Biochemist: The target is dynein regulatory complex subunit 6 from Coemansia, possibly just one domain: MSQLLNPCVNLKVLDMNLCGNMRSSELASLFTHNLQMCKSLEYLDICETPFSVHSMATALMIMPELQYLDISDTEADDELLFVISNCNTNLKYISLTRCINVSDAGIELLVEKCKQLETISISDCPYIDNHAFIEEHNIRIEVEGEDGFESLSDD

The starting design is a 68-residue minibinder: MSIEFDIDNDEPSDEDLAEAKKVRKQFPSIYGNMDIESIVLLLKALYYLAKGDDEKHDKAYDRLMARQ

Co-folded model of the target and the binder:
């Protein structure tokens, strides 16, 4: 059973990481029943969830105030990054760590359109090579520390 | 039912347009920068996603993305 959040009009933080049994329809139902929450939400962590790209995209389109997004270890791809770049332009932080379906094309669009972006986490993204472009926009690349010194970009 | 649910029809119904105008007014931080037809498609995408109708969700979503 999905546990619906108490209808709180000022909820700004939602952490759903590791909620691996929630289906995309349950996610959408949660958000469509709580639109006041969505319009004020600033922080979303859905890391390691099995949600489809289209379901994540549809939900993110109704979260215009989002500043922090962790979609690490999800099926996120460049189509999702296109949605985020157009709908979540207040982002200050995004984590895409271990999102194997994102590429430089999606990152470039995100970096160009999300003008508030301060930090991006992209460890273990095999198709993201152009760190210089990100740094040219004064965005810090956060490196996840499970290997620390060896997670740096090598040639 | 006031919302048109036949996603194969490209024309929004009068009920769809009215609902879109209502939610645009009620939630301008979400919908204020969207044209009315795009709002109809987003409402349909949300509706079908919540119902678990992946085919109709994907059709509404794809039509919305084509307008972006």

Where does it sit?

Structural biologist: On a mostly helical surface. Binder I30, L42, L46, L49 and L64 cover a largely nonpolar patch including target A28, T58, M61, I62 and P64. The binder's fourth helix also reaches target H54, E79, F82 and V83. All structures and outcomes here are computed, so experiments might show something different.

Biochemist: What does G52L+M65S do?

Structural biologist: It brings a large predicted loss, with no reliable placement of the binder. Its loop residue G52 only grazes target S25, whereas M65 rests against target F82 and V83. Serine may give up that hydrophobic contact, or leucine may strain the loop.

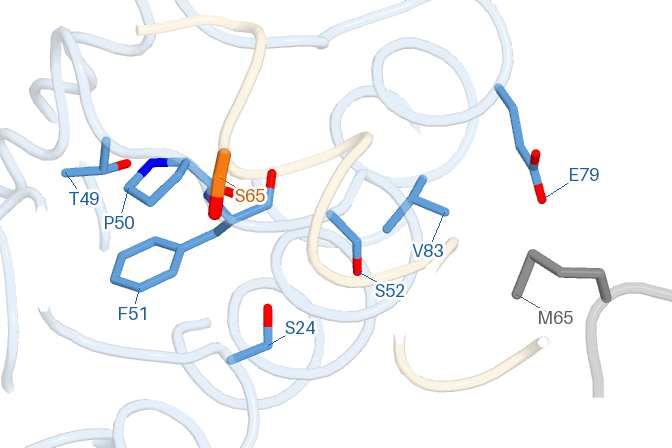
M65S overlaid on the earlier pose near target E79 and V83, with the old side chain gray, the new orange and target residues blue. Only one of the repeated predictions is pictured each time, with dashes for its possible hydrogen bonds; the description keeps to bonds found in a majority of the models.

Biochemist: And S29I+L64E?

Structural biologist: This variant comes out far behind in the prediction and has no convincing pose. Binder S29 only brushes target P64, but L64 lies against target M61, where a charged glutamate is plausibly costly.

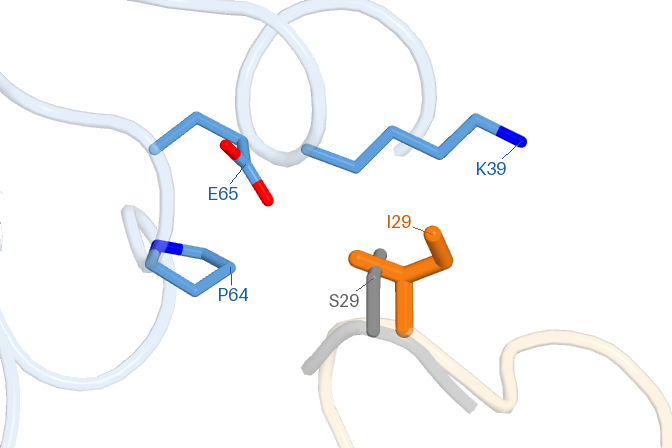
S29I with target K39, P64 and E65.

Biochemist: What about F27Y?

Structural biologist: It is expected to help, and becomes the working design. The loop phenylalanine contacts target L35 and K39, while tyrosine just skims Q36. A hydroxyl may suit this partly polar spot, but the contacts don't explain the gain.

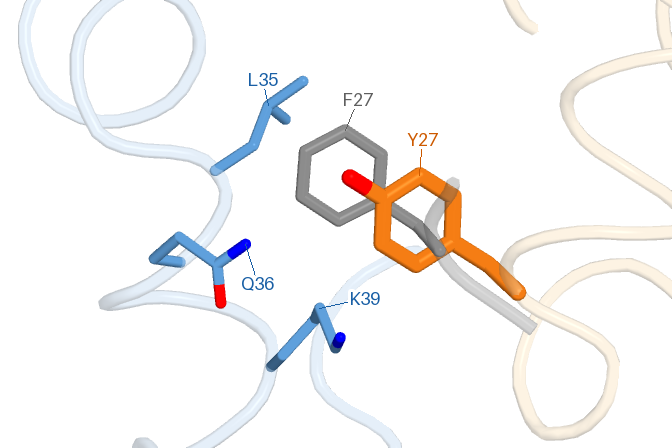
F27Y with target L35, Q36 and K39.

Biochemist: How does S29E+A50D fare?

Structural biologist: Predicted binding is stronger, and both substitutions are kept. In helix 3, alanine's contact with target A28 and S29 gives way to an aspartate hydrogen bond with that serine. Binder E29 lightly touches target K39 as well as P64. Either the hydrogen bond or charge attraction could contribute.

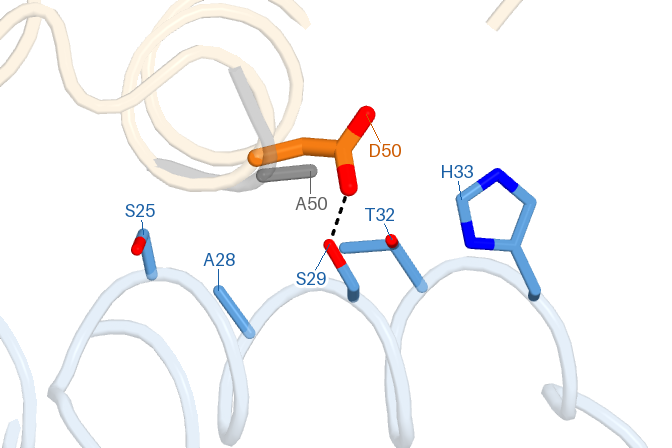
A50D with target A28, S29, T32 and H33.

Biochemist: And I30V+D58Y?

Structural biologist: The prediction is essentially unchanged, so neither is kept. Valine preserves isoleucine's contacts with target K39, I62 and P64. Tyrosine leans on target H54 instead of hydrogen bonding to it, while binder D54 picks up such a bond, perhaps compensating.

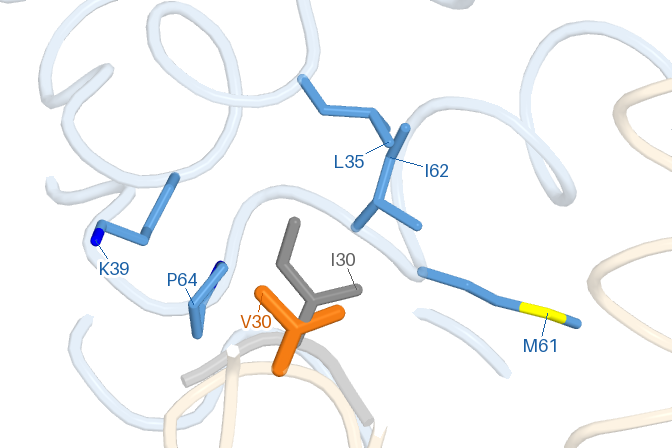
I30V with target K39, I62 and P64.

Biochemist: What happens with E29A+M65L?

Structural biologist: It is expected to hurt. Alanine removes the negative charge near target K39 and only grazes P64 and E65. Leucine retains target F82 but trades V83 for E79, so flexible methionine may fit that nonpolar patch better.

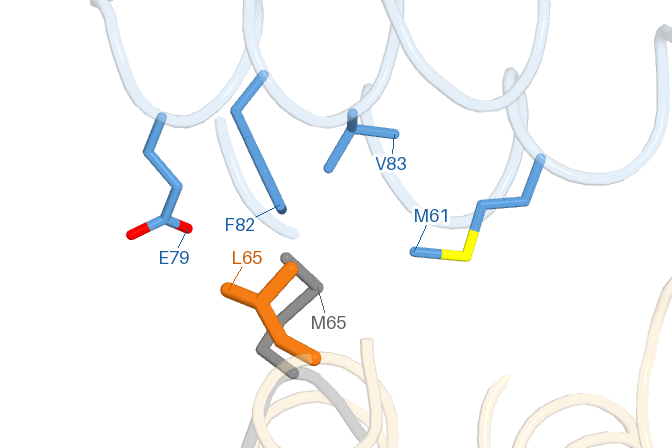
M65L with target E79, F82 and V83.

Biochemist: How about A45Y+D62S?

Structural biologist: A large predicted loss, without a dependable pose. Binder A45 sits just within reach of target T58, and D62 of target H54. A light contact need not mean spare room, and tyrosine may be too bulky at this helix 3 position.

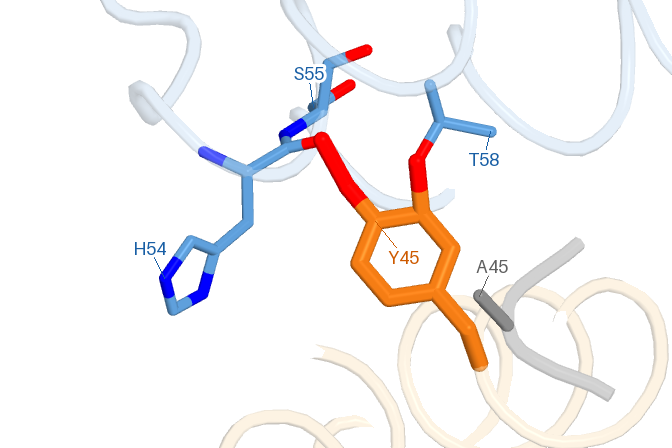
A45Y with target H54, S55 and T58.

Biochemist: And I30R+Y61I?

Structural biologist: Predicted binding is much weaker, and the binder's placement becomes uncertain. Arginine puts a charge where I30 meets target I62, P64 and positively charged K39. Isoleucine removes the ring lying against target H54, A57 and M61, along with its hydroxyl's hydrogen bond to E79. Either could be damaging.

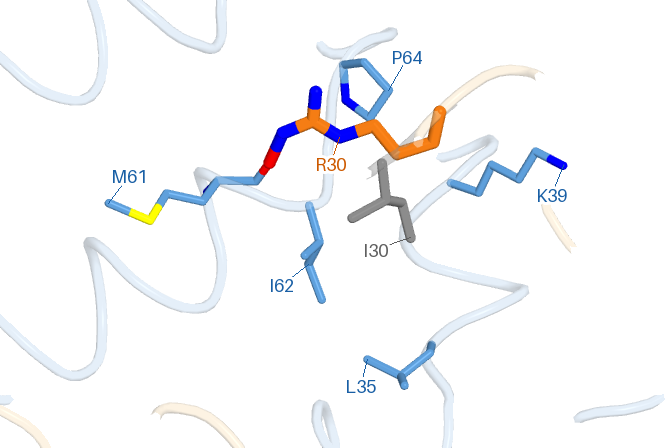
I30R with target K39, I62 and P64.

Biochemist: What does G52Y+H57Y give?

Structural biologist: It falls far behind in the prediction. Yet Y52 gains contact with target R23 and S25, hydrogen bonding to R23. Y57 keeps histidine's contact with target H54 and hydrogen bond to T58, adding a bond to the H54 backbone. These contacts don't account for the loss; loop strain or crowding might.

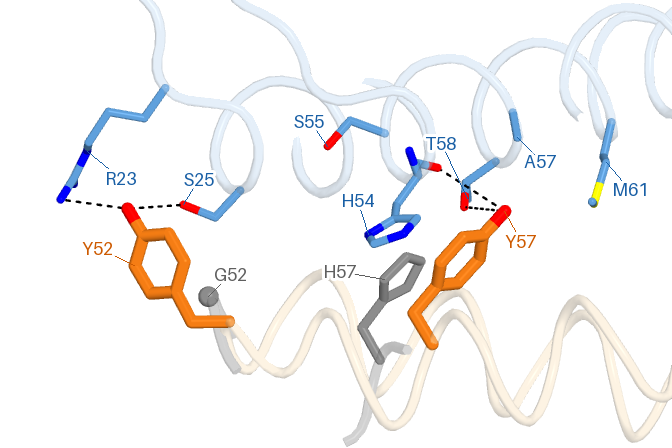
G52Y+H57Y with target R23, S25, H54 and T58.

Biochemist: And H57Y+Y61F?

Structural biologist: That is expected to hurt badly. Y57 again adds its backbone bond. F61 preserves the ring contacts but cannot hydrogen bond to target E79, and binder D62 now lies near that like charge, although I30 gains target L35. Both H57Y variants fare poorly, which casts suspicion on it without isolating it.

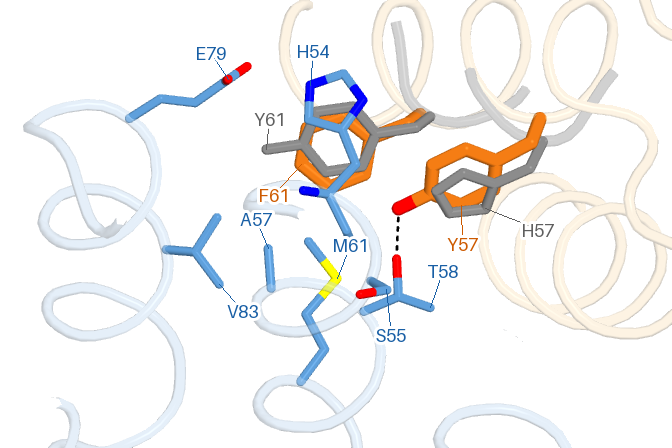
H57Y+Y61F with target H54, T58, M61 and E79.

Biochemist: What about V23M+D62K?

Structural biologist: It comes out ahead in the prediction, and both join the working design. In helix 1, methionine just reaches target L35, where valine has no steady contact. Lysine sits more fully against target H54 than aspartate does, and may ease repulsion near E79. Binder Y27 also settles against target Q36, and D50 against target H33. Neither substitution can take sole credit.

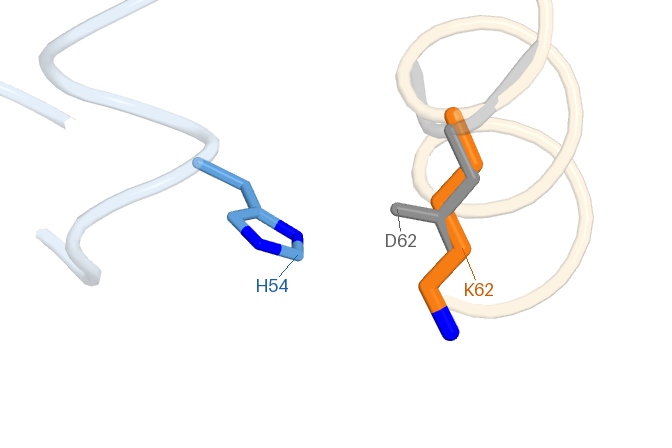
D62K with target H54.

Biochemist: How does D6N+E37M do?

Structural biologist: Predicted binding stays level, and the working design stands. Neither the loop position nor the helix 3 position touches the target steadily, before or after, though binder Y27 loses its contact with target Q36.

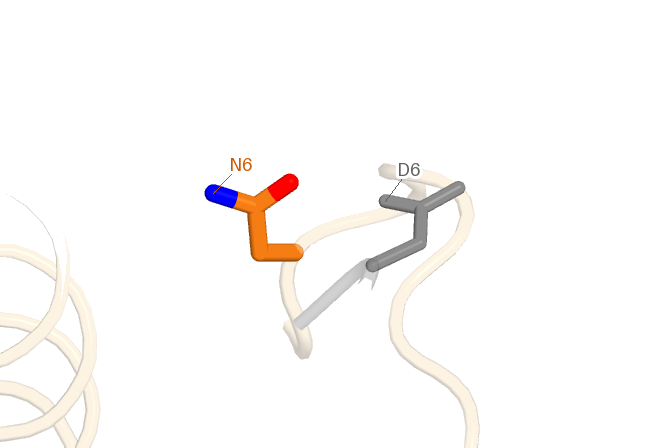
D6N, with the old binder overlaid on the new pose and no target residue close enough to draw.

Biochemist: And R24K?

Structural biologist: No appreciable predicted change, so it is dropped. This helix 1 substitution preserves the charge, and neither side chain engages the target. Binder Y27 again lets go of target Q36, suggesting that contact matters little.

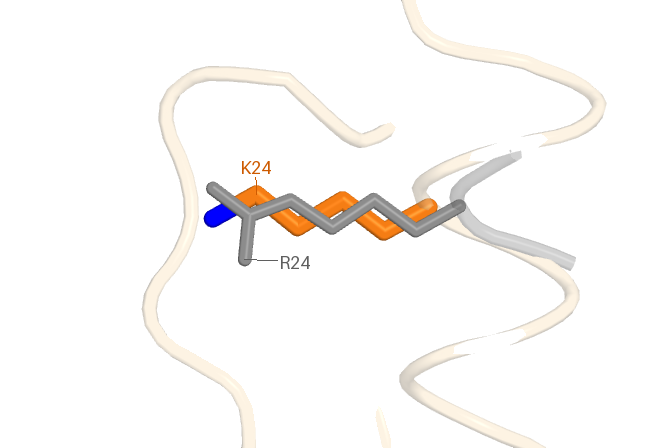
R24K, with no target residue close enough to draw.

Biochemist: What comes of L42F+Y61V?

Structural biologist: A large predicted loss, with no trustworthy pose. Binder L42 and Y61 both contact target M61. Phenylalanine may crowd it, while valine lacks tyrosine's reach and hydrogen bond to target E79, and is less suited to a helix.

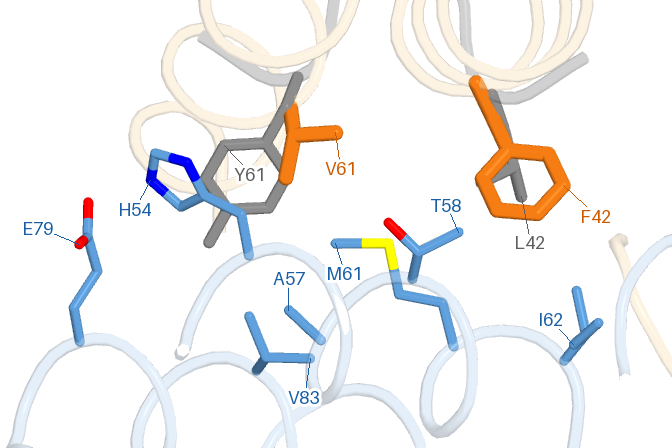
L42F+Y61V with target H54, A57, M61 and E79.

Biochemist: And Y27R+E29Y?

Structural biologist: Predicted binding is far weaker. Arginine loses tyrosine's contacts with target L35 and Q36. In the working design, E29 forms a salt bridge with target K39, which Y29 exchanges for contact with P64. Binder I30 also loses target K39, and D50 loses its bond to target S29 and contact with H33, so the disturbance appears to spread.

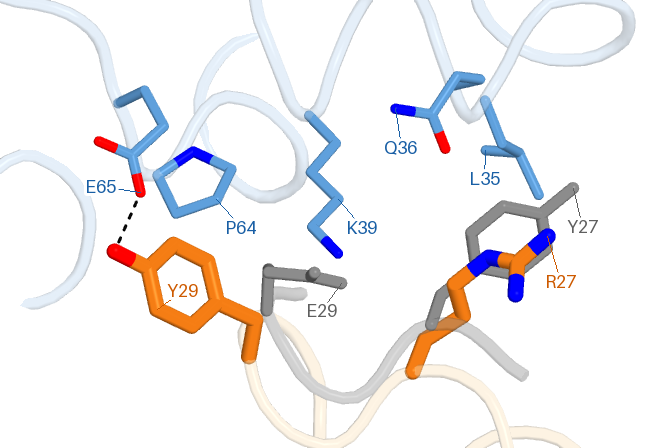
Y27R+E29Y with target L35, Q36, K39 and P64.

Biochemist: What about I30V+L49I?

Structural biologist: It comes out behind in the prediction. V30 loses target K39, while I49 retains leucine's partners, target A28, S55 and T58. Binder Y27 and D50 lose packing against target Q36 and T32, respectively. Since I30V is tolerated alongside D58Y, isoleucine's branching in helix 3 is a plausible but unproven cause.

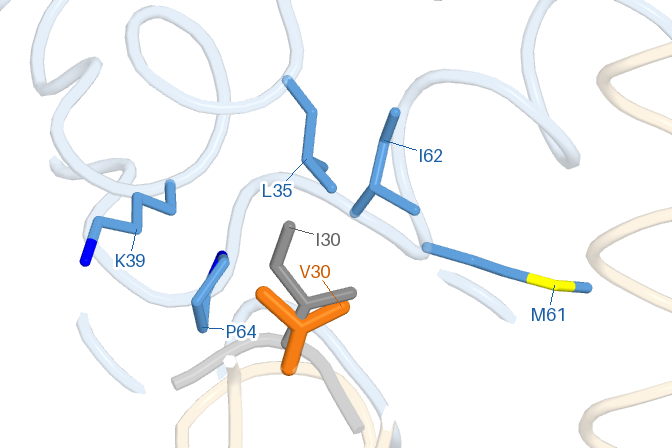
I30V with target K39, I62 and P64.

Biochemist: Which design is best overall?

Structural biologist: The one carrying V23M+F27Y+S29E+A50D+D62K. Its predicted binding is far stronger than the starting design's, and its interface is confidently modelled: MSIEFDIDNDEPSDEDLAEAKKMRKQYPEIYGNMDIESIVLLLKALYYLDKGDDEKHDKAYKRLMARQ

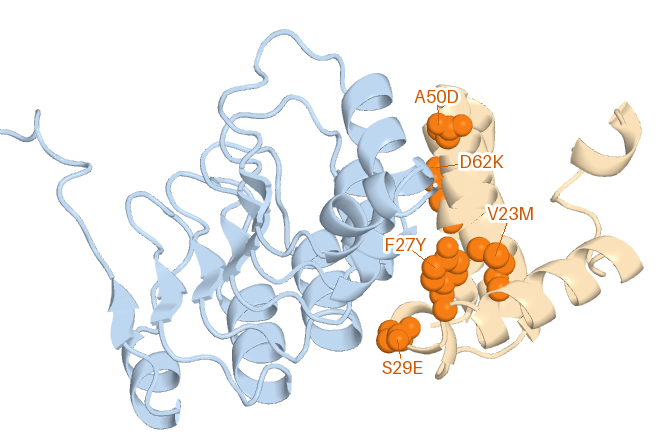
The final complex, with the target pale blue, the binder pale orange and side chains that differ from the start as orange spheres.

Biochemist: So what does this target want from a binder?

Structural biologist: The predictions favor a hydrophobic center: binder I30 against target I62 and P64, leucines at 42, 46, 49 and 64 over target A28, T58, M61 and I62, and methionine at 65 against target F82 and V83. They favor tyrosine at binder position 61, combining ring packing with a hydrogen bond to target E79, and histidine at 57, bonding to target T58.

Around that center, they favor tyrosine at binder position 27, glutamate at 29 facing target K39, aspartate at 50 hydrogen bonding to target S29, T32 and H33, and lysine at 62 together with methionine at 23.

They disfavor variants with charges at binder positions 30 or 64, arginine at 27, extra bulk at 42, 45, 52 or 57, or replacements for L49, Y61 or M65. Most of this evidence comes from paired substitutions, so the individual preferences remain inferences.